# Reshaping a minibinder against 1-deoxy-D-xylulose-5-phosphate reductoisomerase

The target, bacterial 1-deoxy-D-xylulose-5-phosphate reductoisomerase: MGVELLPVDSEHSAIFQCLNGEPHERIDKILLTCSGGTFRGKKRADLVGKHVAEALNNPNWDMGAKVTIDSASLVNKGLEVMEARWLFGVDADRIQVVVQPQSIMHSAVQYVDGSVMAHLASPDMRLPIQYAFFYPDRLPLEIKPLDLFELGSLIFEKPDMETFRGLPLAYRAAHAGGSMPTIFNAANEEAVSHFMKDEIEFLDIYDLIEGAMDAHDVIVNPTLDQILETEQEAREFVRSRL

The starting binder, 74 residues long: MLEVKRFDPADGTVEVRFRRGDGEPIPVEVEELASHPVVLIRPRPLDADEFSQEEIREMVDAVLEVIEEMRRRR

A model of the two together, with the target as the first chain:
């Protein structure tokens, strides 16, 4: 199928833009950025007893409740790691997550000579959408231009993978391959739906995903029917542990 | 002005078609990998010289609206 799938979210589009005009076989690693989400800086003890109201208390309004919760848990970034594997053909071990709280660097690519090509822009989804239409051309866009003097600095942090287990669980699913990414995604969707109804606490989301993954026997090359059955398996597991 | 049409296929993808007068429509399929949007545009690349700034804004806004609606359905 000789068609092109073009990413239009800020992070995957940023990677796509950083690859333009560069030799793809010379990628050393992808630097995939995230804001850190609602609970950035908190530890597991601080998250005990957190419910949907706290997770949705985000000073940046936003794209919807599910995405906000997945951003807080780092499941969203885990899904982006797996999607970047599919879009760019890069192993998960070569995708490094970086917390960029300012949301100005939307991701980057490091090449084998150590250079980092990064996409910096004011956050606005119209930019990646317009780029998808006309790349490699760049057209005027009525957005706030990035002003480096107002910005002053870029801040980078390591993700706290011990506290926000959505990310290590995603890497585990990516390494297992086969049907395991389906379990990860479906278990999260079901757990989050119950979290949004205030039926479980924030940290329960991780336990439900991990439990579903632990119970699952990986199917190496699943058929479409097996993928659908795997999604059902994950949802039934989560419901059985409420 | 571009004529914008929307389709909502049963498989969860949305197609938006952009048409200038009686020319061939330009289909844009919007879909999600796991949870993040991608588009499929045929033909590509589009020639920016064939579109006004207003038309480009309309095309971008139409796709953005589809993406936002998909996120609200979740």
């Amino acid at each position: 199928m000789g068609v092109e799938l073009l990413p239009v979210d800020s992070e995957h589009s940023a990677i796509f833009q950083c690859l333009n005009g560069e030799p793809h076989e010379r990628i050393d690693k992808i630097l995939l950025t995230c804001s850190g989400g609602t609970f950035r800086g908190k530890k597991r003890a601080d998250l005990v007893g957190k419910h949907v109201a706290e997770a949705l208390n985000n000073p940046n309004w936003d794209m919807g409740a599910k995405v906000t919760i997945d951003s807080a848990s780092l499941v969203n970034k885990g899904l982006e790691v797996m999607e970047a594997r599919w879009l760019f053909g890069v192993d998960a071990d070569r995708i490094q997550v970086v917390v960029q709280p300012q949301s100005i660097m939307h991701s980057a690519v490091q090449y084998v000579d150590g250079s980092v090509m990064a996409h910096l822009a004011s956050p606005d989804m119209r930019l990646p959408i317009q780029y998808a239409f006309f790349y490699p051309d760049r057209l005027p866009l009525e957005i706030k231009p990035l002003d480096l003097f107002e910005l002053g600095s870029l801040i980078f942090e390591k993700p706290d993978m011990e506290t926000f287990r959505g990310l290590p669980l995603a890497y585990r699913a990516a390494h297992a391959g086969g049907s395991m990414p389906t379990i990860f995604n479906a278990a999260n969707e079901e757990a989050v739906s119950h979290f949004m109804k205030d039926e479980i606490e924030f940290l329960d989301i991780y336990d439900l995903i991990e439990g579903a993954m632990d119970a699952h026997d990986v199917i190496v090359n699943p058929t479409l029917d097996q993928i659908l059955e795997t999604e059902q398996e994950a949802r039934e597991f989560v419901r059985s542990r409420l | 002005m571009l004529e914008v049409k929307r389709f909502d296929p049963a498989d969860g993808t949305v197609e938006v078609r952009f048409r200038r007068g009686d020319g061939e429509p330009i289909p844009v399929e919007v879909e999600e990998l796991a949870s993040h949007p991608v588009v499929l545009i045929r033909p590509r690349p589009l020639d920016a010289d064939e579109f006004s700034q207003e038309e480009i804004r309309e095309m971008v806004d139409a796709v953005l609206e589809v993406i936002e609606e998909m996120r609200r359905r979740r």

The binder's fourth strand initially ran alongside target residues V3 to V8, joining them through backbone hydrogen bonds. Its helix and the preceding loop covered a largely hydrophobic patch around target I129, F133 and F134, while binder residues 33 to 36 met target E83. All structures and outcomes here were computed, not measured.

## I to V at position 56, R to I at position 71

With these two helix mutations, predicted binding was essentially unchanged. V56 kept target Q130 and F134 and added L139, while I71 gave up target M125 and only grazed V67. The starting binder remained the best design so far.

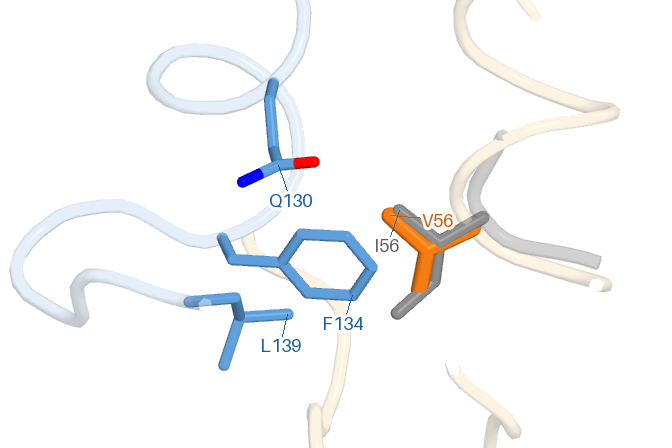
I to V at position 56 near target Q130, F134 and L139, with the old side chain gray, the new one orange and target residues blue. Each close-up shows one of several predicted models, with close polar atoms joined by dashes; the text counts only contacts that most of the models share.

## P to A at position 37

Modelled binding improved greatly under this strand mutation, which was carried forward. A37 still touched target D9, but the backbone hydrogen bond to target V8 passed from binder position 37 to V38. Removing the rigid proline ring probably let the strand settle into a better pairing.

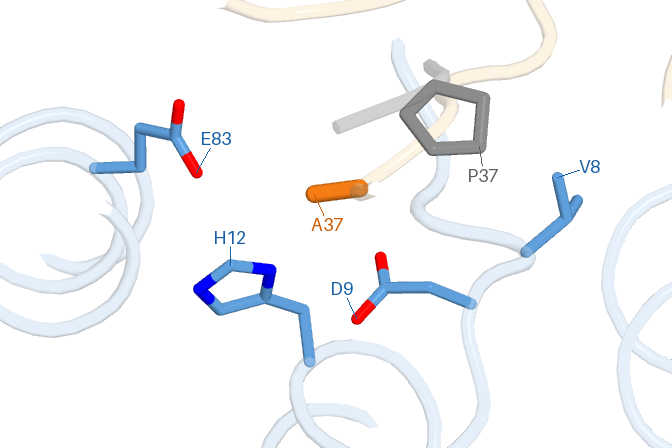
P to A at position 37, with target V8, D9, H12 and E83.

## A to Y at position 37

Predicted affinity fell below that of the best design so far. Y37 made a backbone bond to target V8, as proline had, but lost D9, and binder V39 and I41 lost target L5 and V3. A small, unconstrained residue seemed to suit this position best.

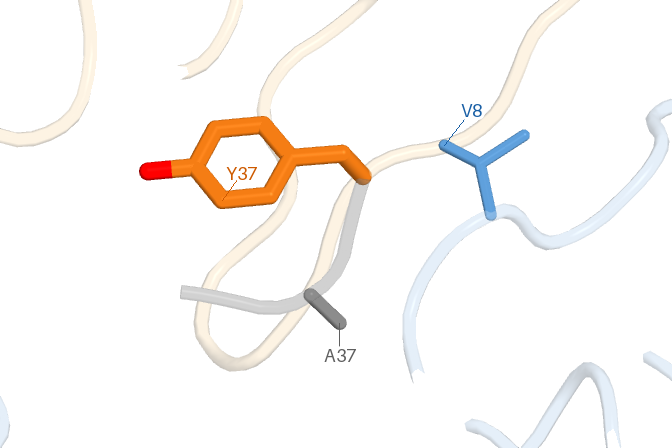
A to Y at position 37 near target V8, with the old binder superposed on the new pose.

## D to K at position 61, R to H at position 74

This candidate modelled as a weaker binder. In the helix, K61 lost aspartate's slight contact with target R126. At the tail, H74 relieved a like-charge approach to target K66 but lost a backbone bond to it. Neither mutation could be blamed alone.

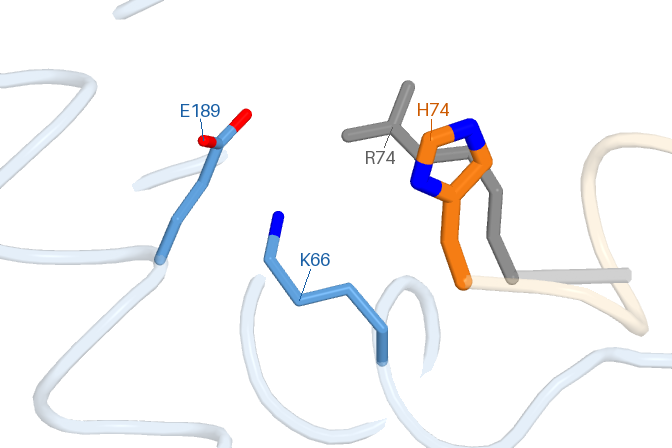
R to H at position 74, with target K66 and E189.

## L to W at position 46, D to Y at position 61

Together these appeared highly unfavorable to predicted binding. In the loop, W46 touched target F133 as well as F134, and Y61 lay against target R126 and hydrogen-bonded to it. These added contacts did not explain the decline.

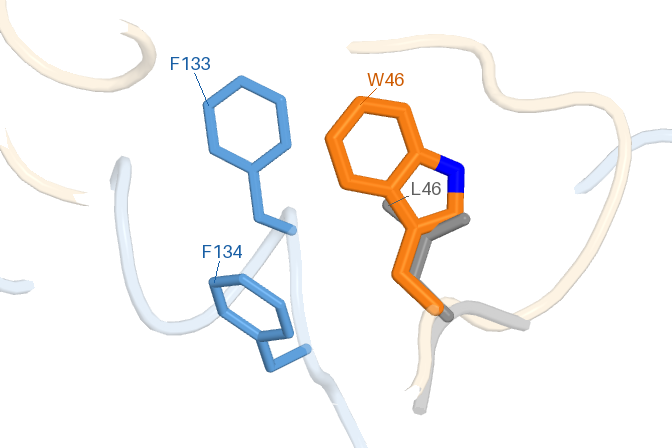
L to W at position 46, with target F133 and F134.

## R to H at position 71

The calculation placed this helix mutation below the best design so far. Arginine had reached target M125 and made a backbone bond to G64, whereas histidine touched V67 instead. Reach alone was an unlikely explanation, since the shorter isoleucine had been tolerated in an earlier pair.

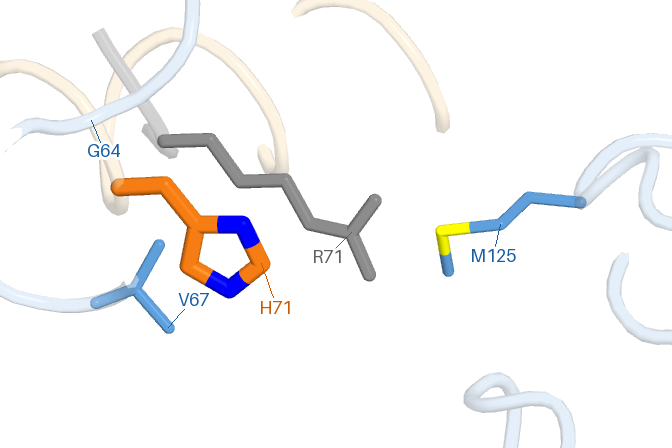
R to H at position 71, with target G64, V67 and M125.

## V to L at position 39, P to D at position 45

When these were introduced, predicted binding improved, and both were carried forward. On the strand, L39 kept target L5 and exchanged L6 for P7 and W86, a hydrophobic surface plausibly suited to its longer side chain. In the loop, D45 lost proline's contact with target E4, while neighboring R44 gained hydrogen bonds to the backbone of target G2 and V3. Either mutation, or both, could have supplied the gain.

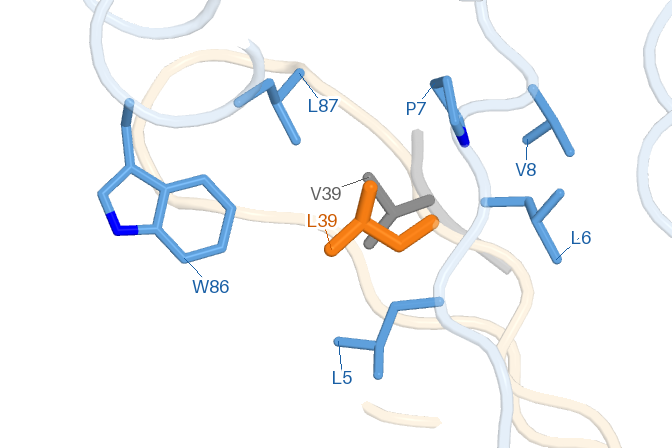
V to L at position 39, with target L5, L6, P7, V8, W86 and L87.

## V to P at position 38, R to K at position 44

Modelled binding was impaired under this pair. P38 retained the backbone bond to target V8 but lost the one to D9. K44 stayed against target G2 to E4, yet lacked arginine's salt bridge to E4 and hydrogen bond to V3.

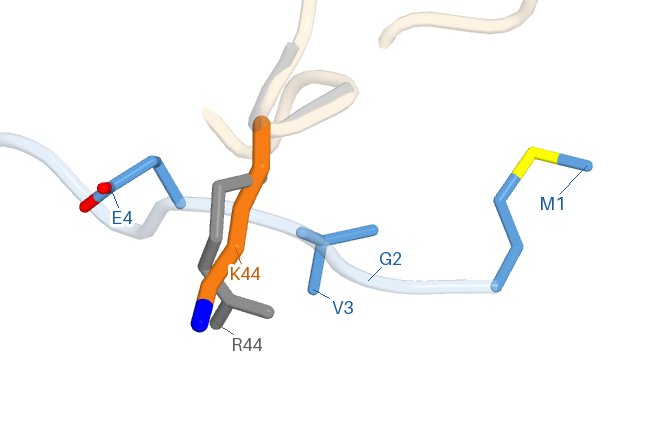
R to K at position 44, with target M1, G2, V3 and E4.

## V to F at position 28, L to F at position 39

Predicted affinity diminished with these two strand mutations. F28 still met target F133, but binder F18 lost that contact. F39 kept target L5 and P7 and traded W86 for L6 and L87. The rings may have crowded their neighbors, though their effects were not separated.

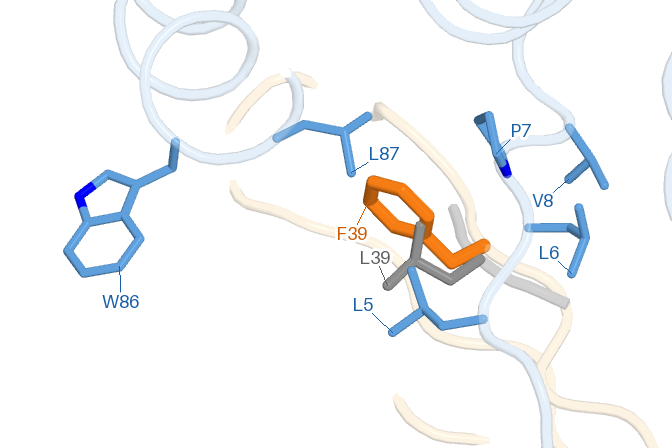
L to F at position 39, with target L5, L6, P7, V8, W86 and L87.

## V to P at position 38, L to M at position 40

This candidate modelled as a much weaker binder, and it sat differently on the target. P38 left target V8 for E83 and W86, and M40 left A132 and F133 for L5 to P7 and L87. The backbone bonds to target V8 and L6 passed to binder L39 and I41, suggesting that the strand had slipped by one residue.

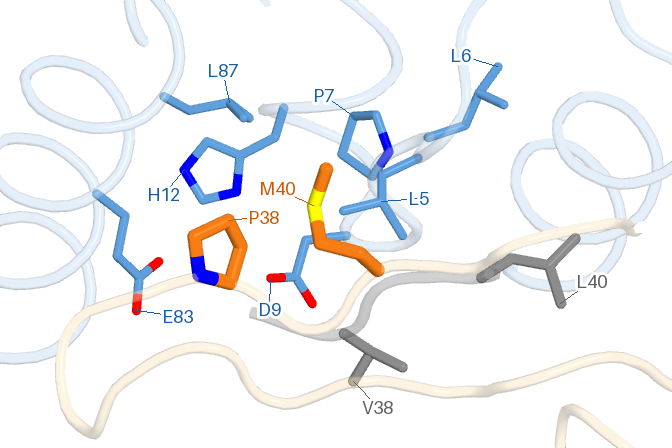
L to M at position 40 and V to P at position 38, with target L5, L6, P7, D9, H12, E83 and L87.

## V to P at position 38

Alone, this mutation appeared strongly unfavorable to predicted binding. The binder again moved, with P38 abandoning target V8 and D9 for E83, W86 and L87. Proline lacks an amide hydrogen and restricts the backbone, which probably made it a poor fit for this paired strand in every combination tried.

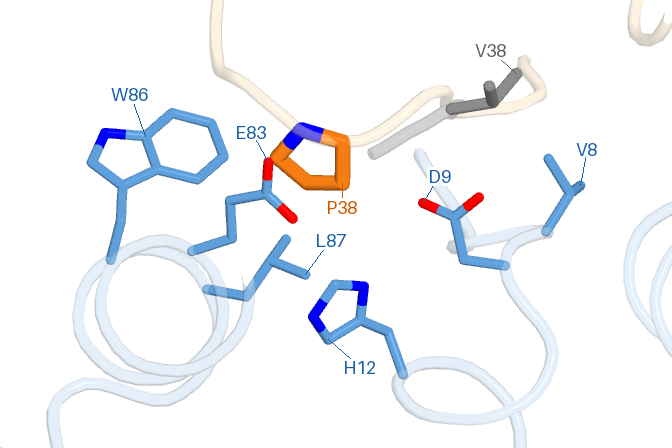
V to P at position 38, with target V8, D9, H12, E83, W86 and L87.

## L to M at position 40, R to K at position 44

The calculation put this pair about level with the best design so far, and it was not kept. M40 preserved the backbone bond to target L6 and the contacts with A132 and F133, adding V8. K44 again lost the salt bridge to target E4, which therefore seemed dispensable here.

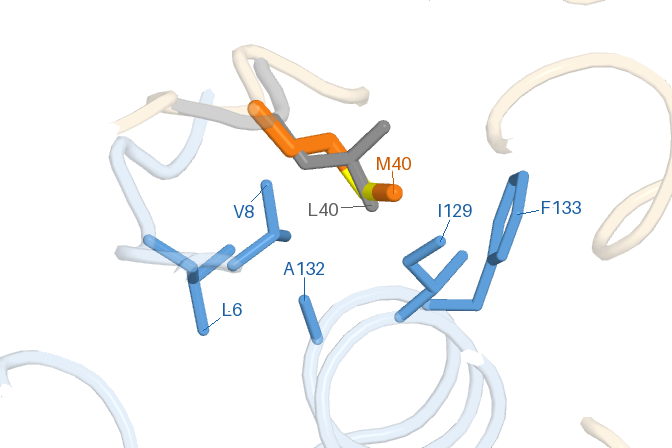
L to M at position 40, with target L6, V8, I129, A132 and F133.

## A to L at position 48, I to W at position 67

Introducing these weakened predicted binding greatly and repositioned the binder. In the loop, L48 added target D137 to F134 and L139. In the helix, W67 hydrogen-bonded to target D9 but lost V8 and I129, while binder V38 came away from V8. The indole may have been too large between helix and strand, although it was not tested alone.

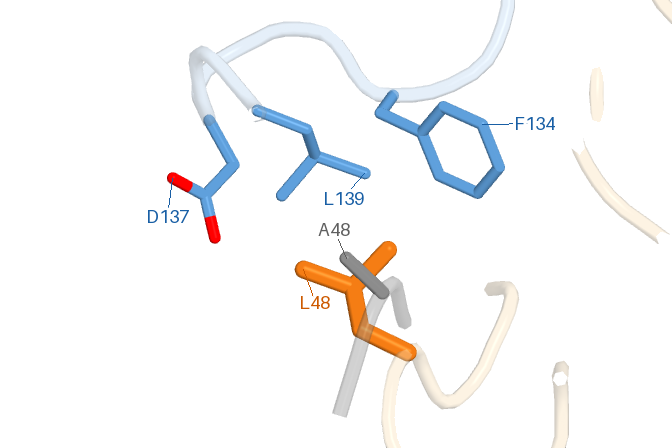
A to L at position 48, with target F134, D137 and L139.

## I to V at position 56, R to E at position 72

Modelled binding was preserved under these helix mutations, and neither was adopted. V56 again touched target Q130, F134 and L139. R72 had only brushed target D62 and E72 made no lasting contact, so the charge reversal probably lay too far out to matter.

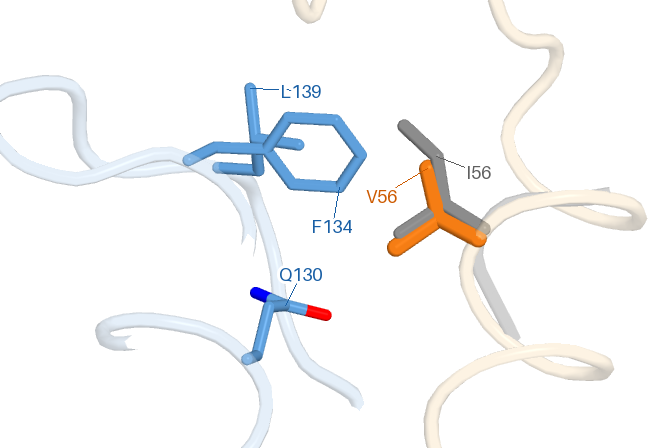
I to V at position 56, with target Q130, F134 and L139.

## L to R at position 40, V to W at position 63

Predicted affinity dropped sharply. In the helix, W63 still met target I129 and F133, but R40 lost L6, A132 and F133 and merely grazed W86. Binder V38 also lost its bonds to target V8 and D9. A charge in this hydrophobic site, the bulky tryptophan, or both may have pried the strand away.

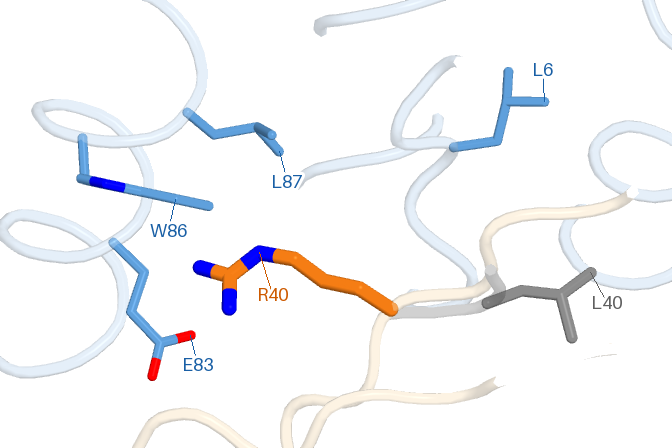
L to R at position 40 near target L6, E83, W86 and L87, with the old binder superposed on the new pose.

## L to M at position 40

This candidate modelled as about equal to the best design so far and did not replace it. Flexible, hydrophobic methionine kept leucine's contacts with target L6, A132 and F133 and added V8. That pointed to P38 as the cause of the earlier slip.

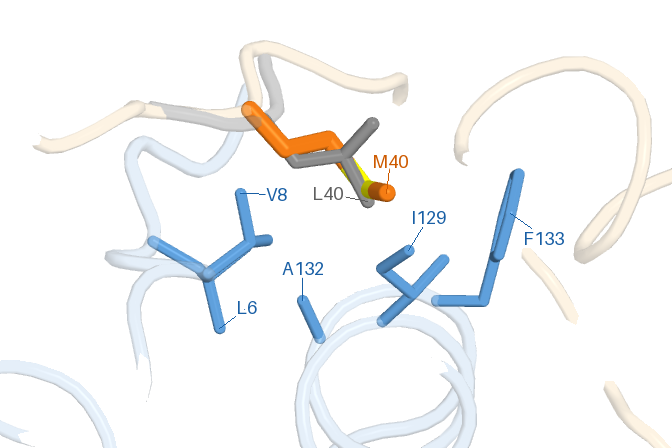
L to M at position 40, with target L6, V8, I129, A132 and F133.

## The overall best design

Its sequence: MLEVKRFDPADGTVEVRFRRGDGEPIPVEVEELASHAVLLIRPRDLDADEFSQEEIREMVDAVLEVIEEMRRRR

It carried P to A at position 37, V to L at position 39 and P to D at position 45. It was predicted to bind far better than the starting design, with a confidently modelled interface.

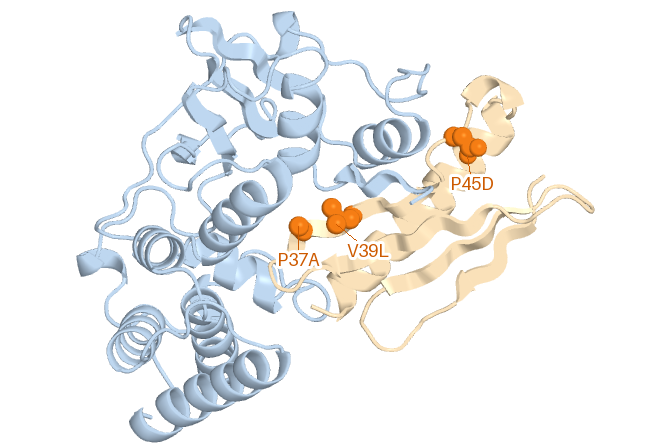
The final complex, with the target pale blue, the binder pale orange and the mutated side chains as orange spheres.

## What the target wants

The predictions favored a well-paired strand, with binder V38, L40, R42 and R44 bonded through their backbones to target V8, L6, E4 and G2. They preferred small alanine at 37, valine over proline at 38, and leucine or methionine at 40. Leucine at 39, against target L5, P7 and W86, was favored in combination with aspartate at 45.

Beside the strand, binder F18, V28, L46, F51, I56, M59, V60, V63, L64 and I67 formed a hydrophobic cover over target I129, F133 and F134, while S35 and H36 hydrogen-bonded to target E83 and N76. Valine at 56, lysine at 44 and glutamate at 72 appeared tolerated.

The predictions argued against proline at 37 or 38, tyrosine at 37 and histidine at 71. On the evidence of paired mutations only, they also disfavored arginine at 40 and large aromatics at 28, 39, 46, 61, 63 and 67.